# Recognizing the surface of a DUF3293 domain

Binding an exposed protein surface means covering its nonpolar side chains without stranding the charged and polar groups among them. This site, on a DUF3293 domain-containing protein from Gammaproteobacteria, mixed both kinds across helices and loops. Structures, and whether a change strengthened, weakened or preserved binding, were computed rather than measured.

Target sequence: MMELWQHYKNSIFLCHQRLATHLSFAIVSAQNPAGVNLPAVYNRLLDKQLQAQLQQTGLAYRSVIGSAPDRSFEERSWMVLCDKIQAIALGRLFTQNAIFWVDKNELYLVPVLMQQPEEYLGGFANRLVLLPA

Starting 74-residue minibinder: MSPAYFKPSKDNSEEYERFLRALLEEMKKTPDYEGDLRELLEFLEANPMPDEERFERLMKEFRAILAELEAESQ

Predicted structure:
């Protein structure tokens, strides 16, 4: 679905702390699987399940909000220190159309359920919005 | 609960109903049970189960619960 892919390409990320630019990590959400807008209570349970999965596997993670540039759409996501294969597997487990991959500040949109080529989106730092403490 | 999203089908109707009932029980523990149930009903109306008979019985039950909650807050 080209409309959804275009929306994902424009994502920004809201968080309270900067990350070191040498890190490689995924940004994965459990919310609104396959682009289906779910009730908040359902999304909260899915989000808790993803967090529990990360805790059980021992992966380091941090909360982030994936957002449209105007903040008209926001969904809780997780920055996860894992390899790219693990990142895609997490996205598939939670029925996500795509996930984000960051390789030393280079941001990529990676298809999971969608049939799109992987796309370079530029520097991750350009999409990071720091929230007040 | 399963970490996977339920995509409703005729093959998973019984399991999906069990999931929705478990979700309802978790909603009872939240600060805004009435609001959460209203939102769930709106979602189900827009995304009905393929098993029409089961869906109608489930919706009737959930709507009755919402009506009781609404009456209590009057």
């Amino acid at each position: 679905m080209m409309e959804l892919w275009q929306h994902y390409k424009n994502s920004i990320f809201l968080c309270h702390q900067r990350l070191a630019t040498h890190l490689s990590f995924a940004i994965v959400s459990a919310q609104n699987p396959a682009g289906v807008n779910l009730p908040a209570v359902y999304n909260r349970l899915l989000d808790k399940q993803l967090q529990a999965q990360l805790q059980q596997t021992g992966l380091a993670y941090r909360s982030v909000i994936g957002s449209a540039p105007d903040r008209s759409f926001e969904e809780r996501s997780w920055m996860v220190l894992c390899d790219k294969i693990q990142a895609i597997a997490l996205g598939r487990l939670f029925t996500q159309n795509a996930i984000f991959w960051v390789d030393k500040n280079e941001l990529y949109l990676v298809p999971v359920l969608m049939q799109q080529p992987e796309e370079y989106l530029g520097g991750f730092a350009n999409r990071l919005v720091l929230l007040p403490a | 609960m399963s970490p996977a999203y339920f995509k409703p089908s005729k093959d998973n109707s019984e399991e999906y109903e069990r999931f929705l009932r478990a979700l309802l029980e978790e909603m009872k523990k939240t600060p805004d049970y009435e609001g959460d149930l209203r939102e769930l009903l709106e979602f189900l109306e827009a995304n009905p189960m393929p098993d029409e008979e089961r869906f109608e019985r489930l919706m009737k039950e959930f709507r009755a619960i919402l009506a009781e909650l609404e009456a209590e807050s009057q």

The binder met the target with an N-terminal loop and its first two helices. Each step substituted binder residues and was compared with the reference, the best design so far, which was initially the starting one.

## D36K + F43H

D36K + F43H gave a much worse predicted binder, with no reliable placement on the target. In helix 2, D36 had formed a salt bridge with target R44, and F43 had covered target L38 and P39. Lysine probably repelled the arginine, while histidine offered a more polar ring.

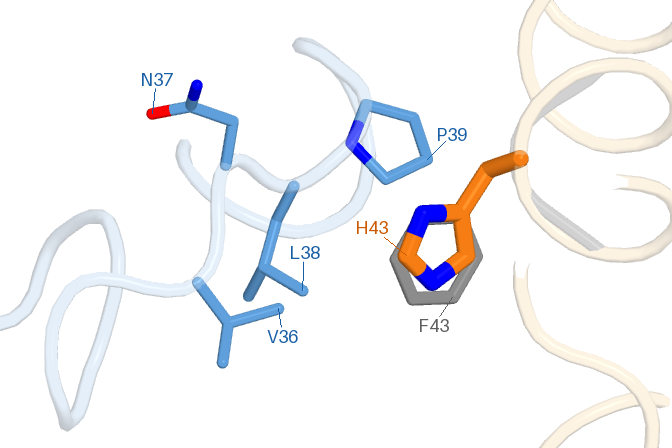
F43H laid onto the earlier pose near target L38 and P39, with the old side chain gray, the new one orange and target residues blue. These views use one predicted model apiece and draw its polar contacts as dashes; the text goes by what most predictions agree on, which may be fewer bonds.

## Y5H + L23Y

The Y5H + L23Y variant's predicted affinity sank far below the reference, and its pose was uncertain. Y5, in the loop, had lain against target P33, L38 and T95; L23, in helix 1, against target V41, Y42 and L45. A smaller ring may have covered too little, or tyrosine may have crowded the helix.

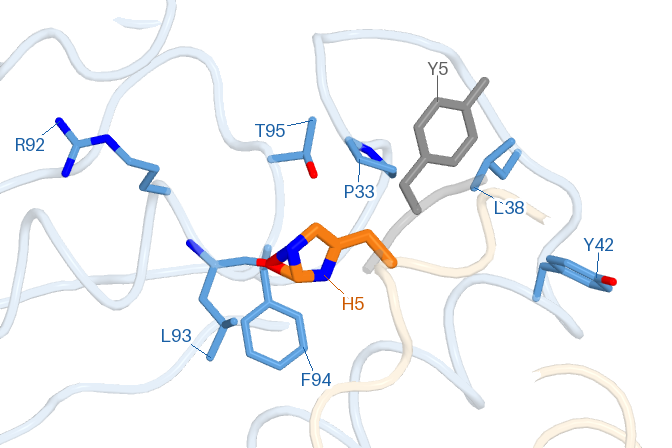
Y5H near target P33, L38 and T95.

## P3I + Y5D

Predicted binding with P3I + Y5D worsened, and no dependable pose emerged. P3 had rested on target L93 and F94. Isoleucine kept that position nonpolar, but aspartate put a charge where Y5 had met a largely hydrophobic patch, a plausible cost.

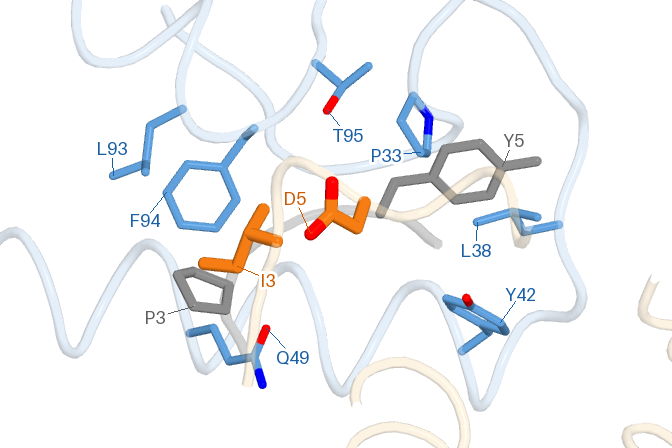
P3I + Y5D near target P33, L38, L93 and F94.

## P3V + E39L

The expected effect of P3V + E39L on affinity was strongly detrimental, leaving the arrangement unresolved. Besides altering the contact with target L93 and F94, the pair removed binder E39, which had touched target P39 and hydrogen-bonded to the backbone of target A40. Leucine's side chain cannot make that bond.

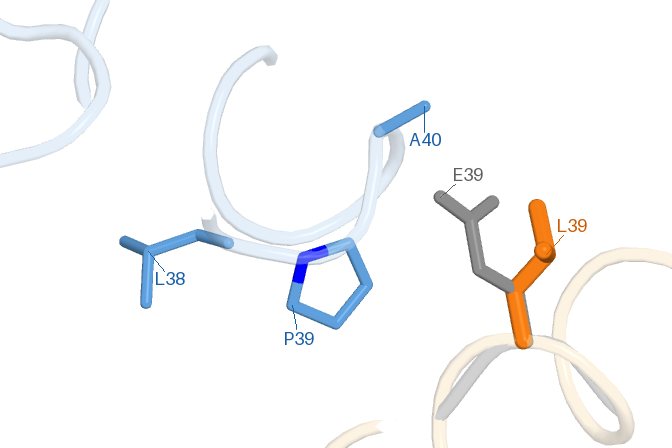
E39L laid onto the earlier pose near target P39 and A40.

## P3V + D36N

The computed binding verdict for P3V + D36N was steady, and the reference stayed. V3 still met target L93 and F94; N36 kept target V41 but lost the R44 salt bridge. Binder F19 gained target L46, while binder F6 and E39 lost their hydrogen bonds. Valine's tolerance here cast suspicion on E39L in the previous step.

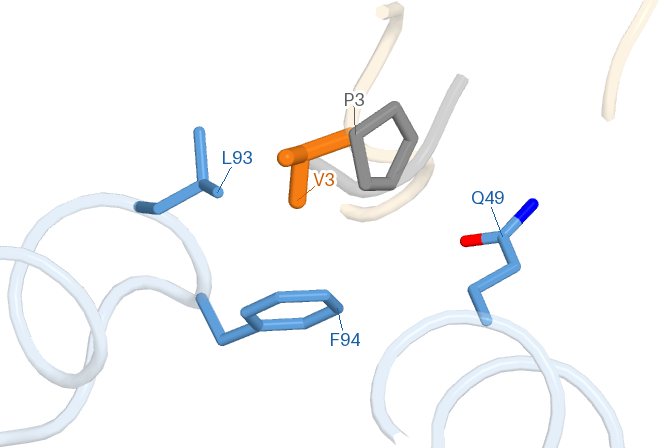
P3V near target Q49, L93 and F94.

## A4N + D36F

With A4N + D36F, predicted binding was sharply down and the complex poorly defined. A4 had only grazed target Q49. Phenylalanine replaced the partner of target R44 with a bulky ring, perhaps more disruptive than the small, polar asparagine.

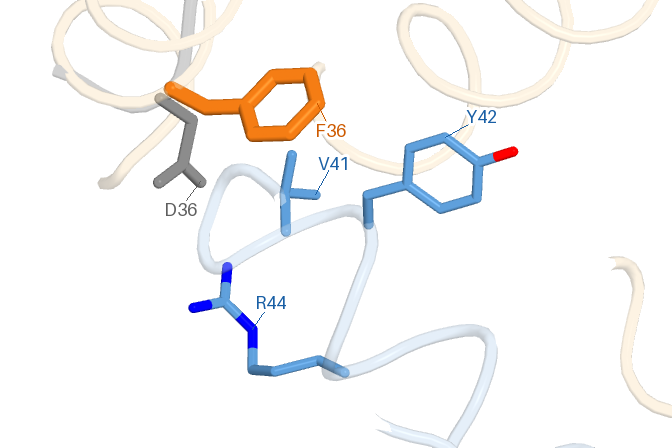
D36F laid onto the earlier pose near target V41 and R44.

## F19L + E39A

F19L + E39A made a far poorer binder in the prediction, without a trustworthy pose. F19, in helix 1, had lain against target Y42, and E39 against target P39. Both replacements were smaller and may have left these residues underpacked.

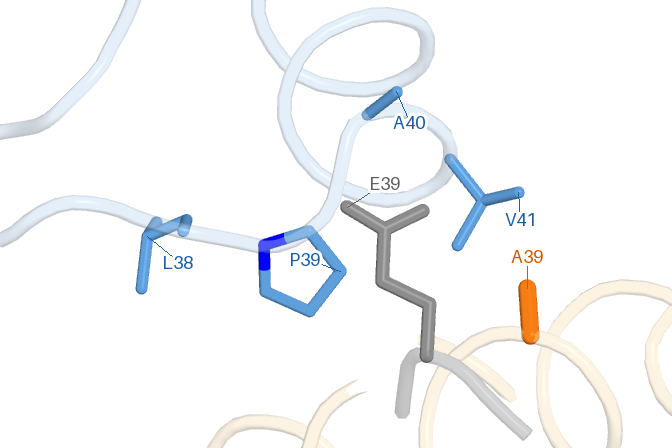
E39A near target P39 and A40.

## S2D + L40K

The S2D + L40K variant's modelled affinity fell well below the reference, and it could not be placed with confidence. Binder S2 and L40 had merely brushed target Q49 and P39, respectively, so those contacts explained little. Lysine may have disturbed the packing of helix 2.

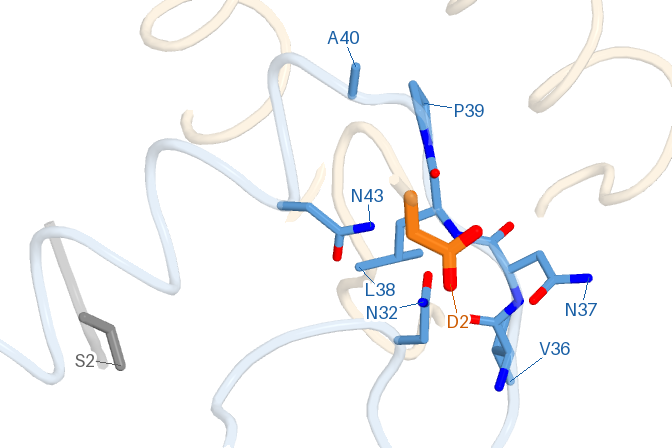
S2D laid onto the earlier pose, with target V36, N37, L38 and P39.

## L23M + F43A

Computed binding with L23M + F43A worsened greatly, with no settled orientation. Methionine offered a more flexible partner for target V41, Y42 and L45, while alanine removed the ring covering target L38 and P39, probably the larger loss.

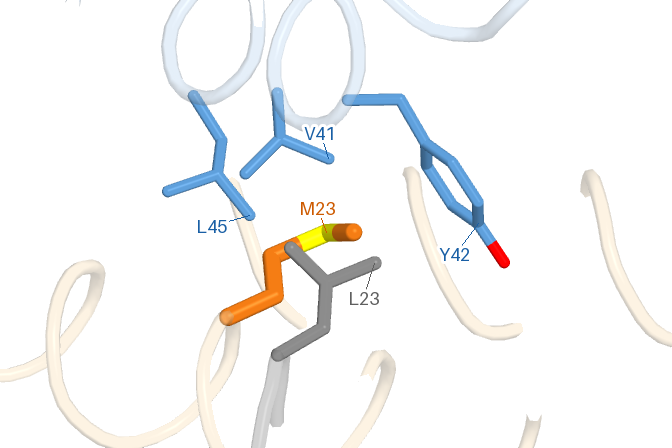
L23M near target V41, Y42 and L45.

## K7F + D36E

The predicted effect of K7F + D36E on affinity was strongly beneficial, and this became the reference. K7 had made no lasting contact, whereas F7 reached target T95. E36 kept the salt bridge with target R44 but left V41. Binder E26 now met target L45 and paired with K48, although binder F6 and E39 lost their hydrogen bonds. Added nonpolar surface and better charge pairing may both have contributed.

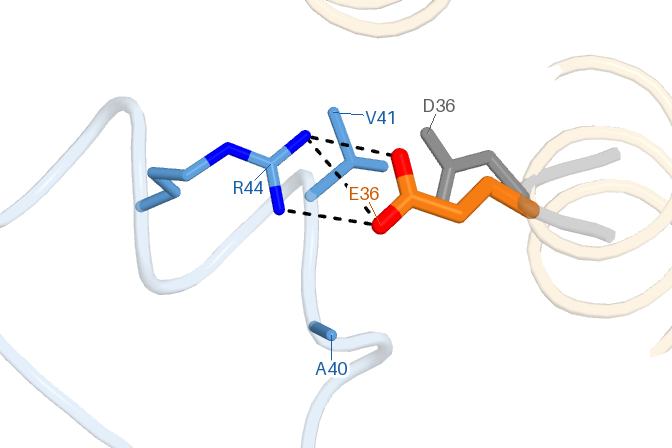
D36E near target V41 and R44.

## L23I + E26Y

The modelled binding verdict for L23I + E26Y was much worsened. I23 held target V41 and Y42 but lost L45. Y26 lay against target V41, R44 and K48, without glutamate's salt bridge to K48, and binder F43 lost target Y42. The extra packing apparently could not repay these losses, even with binder K29 no longer near the like-charged K48.

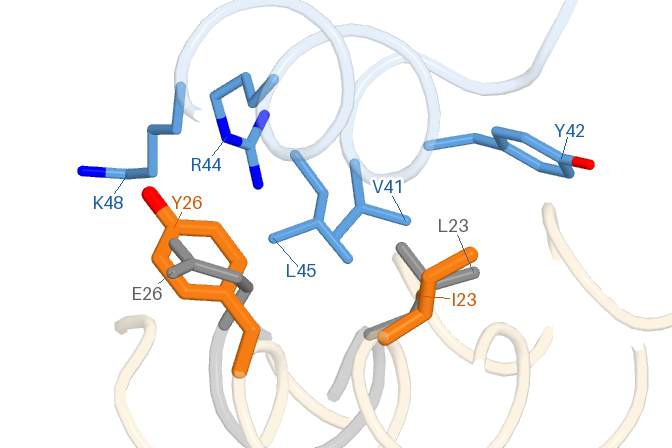
L23I + E26Y near target V41, Y42, R44, L45 and K48.

## L23V + F43W

For L23V + F43W, the prediction put binding far down. V23 kept target V41 and Y42 but lost L45, and binder E26 moved from L45 to V41. W43 retained phenylalanine's contacts with target L38, P39 and Y42 and added a hydrogen bond to the N37 backbone. That bond did not rescue the pair.

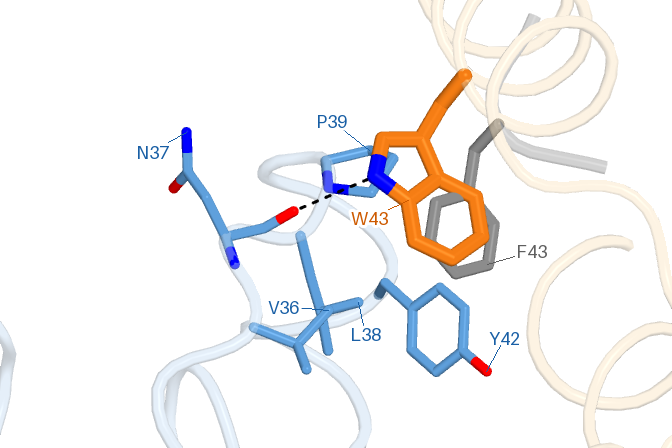
F43W near target N37, L38, P39 and Y42.

## Y5D + F43W

Y5D + F43W yielded a much weaker predicted binder. Y5 only skimmed target Y42 in this reference, and D5 made no persistent contact. W43 met target L38, P39 and Y42, as F43 had. Such small contact changes did not explain the drop.

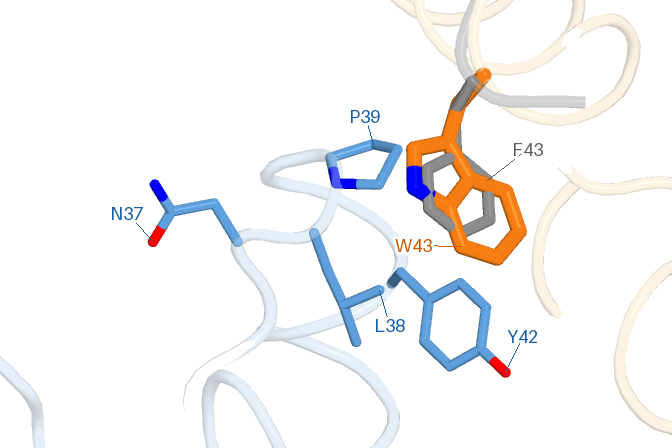
F43W beside target L38, P39 and Y42.

## L23V + L44A

The L23V + L44A variant's predicted affinity rose above the reference, which it replaced. V23 again kept target V41 and Y42 without L45. Binder L44 had made no stable contact, and A44 just reached target Y42.

The pose shifted: binder F6 gained target Q49 and L93, including a backbone-to-backbone hydrogen bond with L93, while binder F7 left target T95 and E26 left L45. Smaller side chains may have let the binder settle differently. L23V had also accompanied a steep loss, so its value seemed to depend on context.

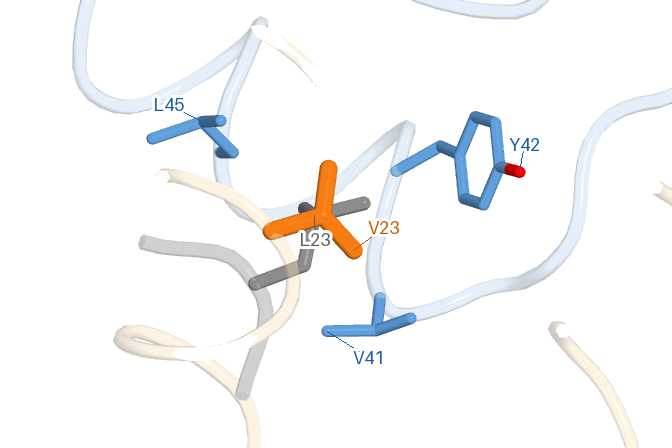
L23V near target V41, Y42 and L45.

## F7E + E39L

Expected binding with F7E + E39L worsened severely, and no credible pose remained. F7 had by now covered target P33 and L38, nonpolar partners ill suited to a carboxylate. E39L, facing target P39, again appeared in a heavy loss, though never alone.

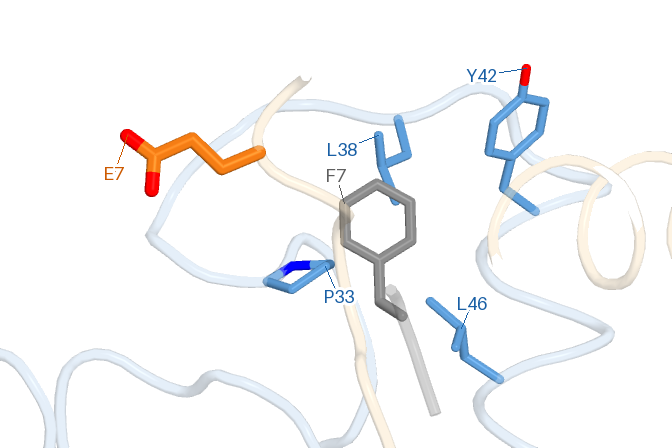
F7E laid onto the earlier pose near target P33 and L38.

## Y5D + F43W in the shifted pose

The computed effect of Y5D + F43W on affinity was again strongly detrimental. D5 lost tyrosine's contacts with target R92 and L93, while W43 preserved those of F43. Binder F6 let go of target L93, bonding instead to Y42, and F7 lost target L38. The loop appeared to have slipped.

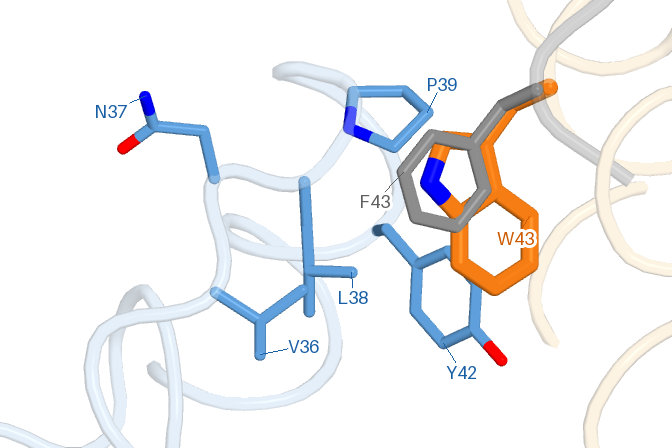
F43W with target L38, P39 and Y42.

## S9I + F19Y

The predicted binding verdict for S9I + F19Y was markedly worsened. Neither residue at position 9 engaged the target consistently. F19 had nestled against target Y42, L45 and L46, but Y19 scarcely reached Y42, and binder F6 lost target Q49 and L93. The added hydroxyl may have fitted poorly in this hydrophobic patch.

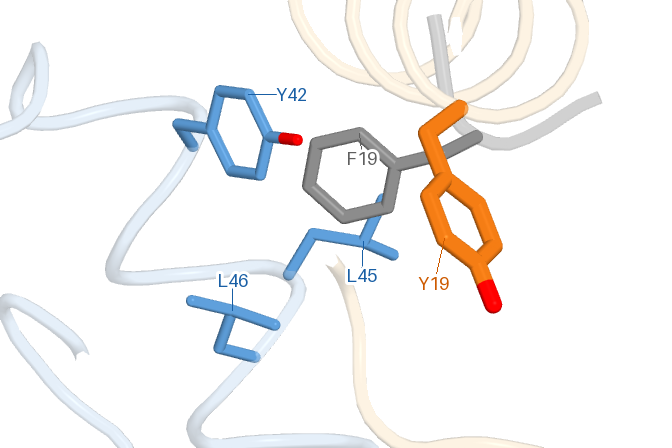
F19Y near target Y42, L45 and L46.

## F19Q + E36Y

With F19Q + E36Y, modelled binding was steeply down and the pose indeterminate. Glutamine brought a polar amide to the patch F19 had covered, and tyrosine removed the charge paired with target R44. Either could have been costly.

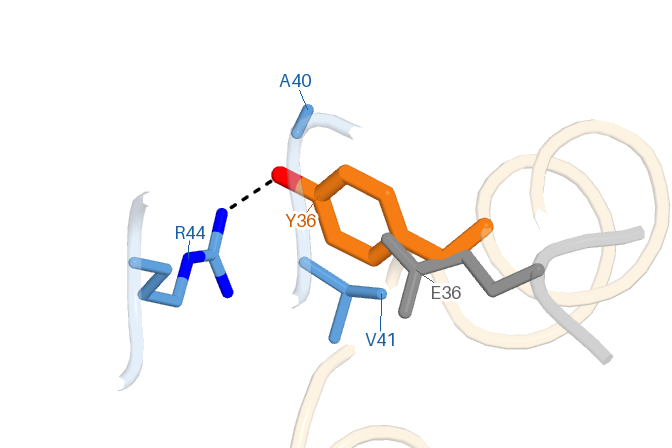
E36Y near target V41 and R44.

## S2E + P3V

S2E + P3V produced a worse predicted binder. Position 2 had no regular target contact before or after, while V3 reached target L93, which P3 no longer did. The contacts did not account for the decline.

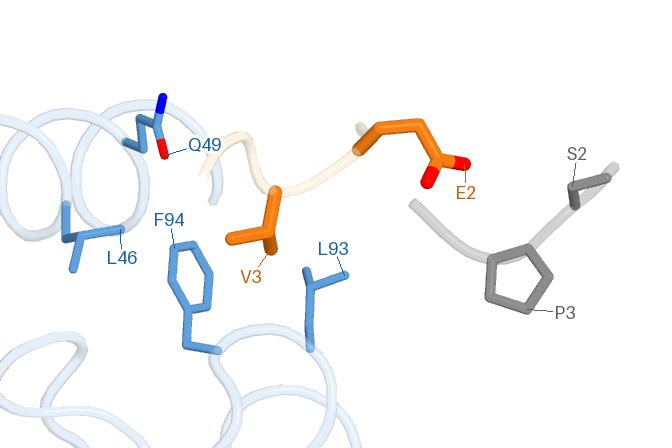
S2E + P3V near target Q49, L93 and F94, with the old binder laid onto the new pose.

## The final design

The best design carried K7F + L23V + D36E + L44A. It had a confidently modelled interface and was predicted to bind far better than the start.

Final sequence: MSPAYFFPSKDNSEEYERFLRAVLEEMKKTPDYEGELRELLEFAEANPMPDEERFERLMKEFRAILAELEAESQ

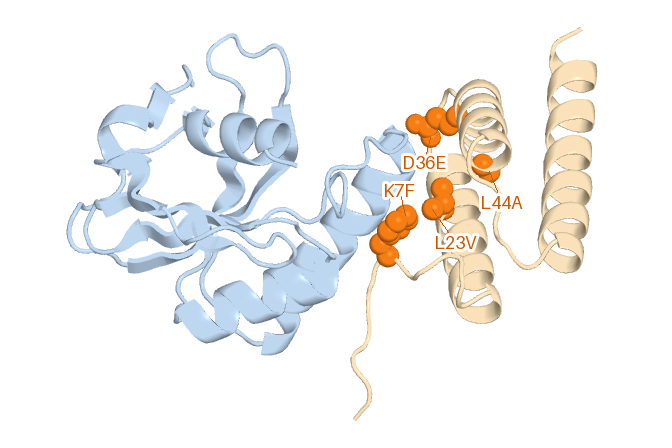
The final complex, with the target pale blue, the binder pale orange and side chains that differ from the start as orange spheres.

## What this target asks of a binder

The predictions favored an aromatic loop: binder Y5 on target R92 and L93, F6 on Q49, L93 and F94, and F7 on P33 and L38. Target Y42 was surrounded by nonpolar binder residues F19, L20, V23, L40 and F43. Phenylalanine was preferred at 19, reaching target L45 and L46, and at 43, covering L38 and P39. Small side chains at binder 23 and 44 were favored together.

At the edge, the models favored glutamates at binder 26 and 36, pairing with target K48 and R44, and at 39, against target P39. They disfavored variants with acids at binder 5 or 7, polar groups at 19, lysine or rings at 36, or tryptophan at 43. Because substitutions always came in pairs, these preferences remained inferences from combinations.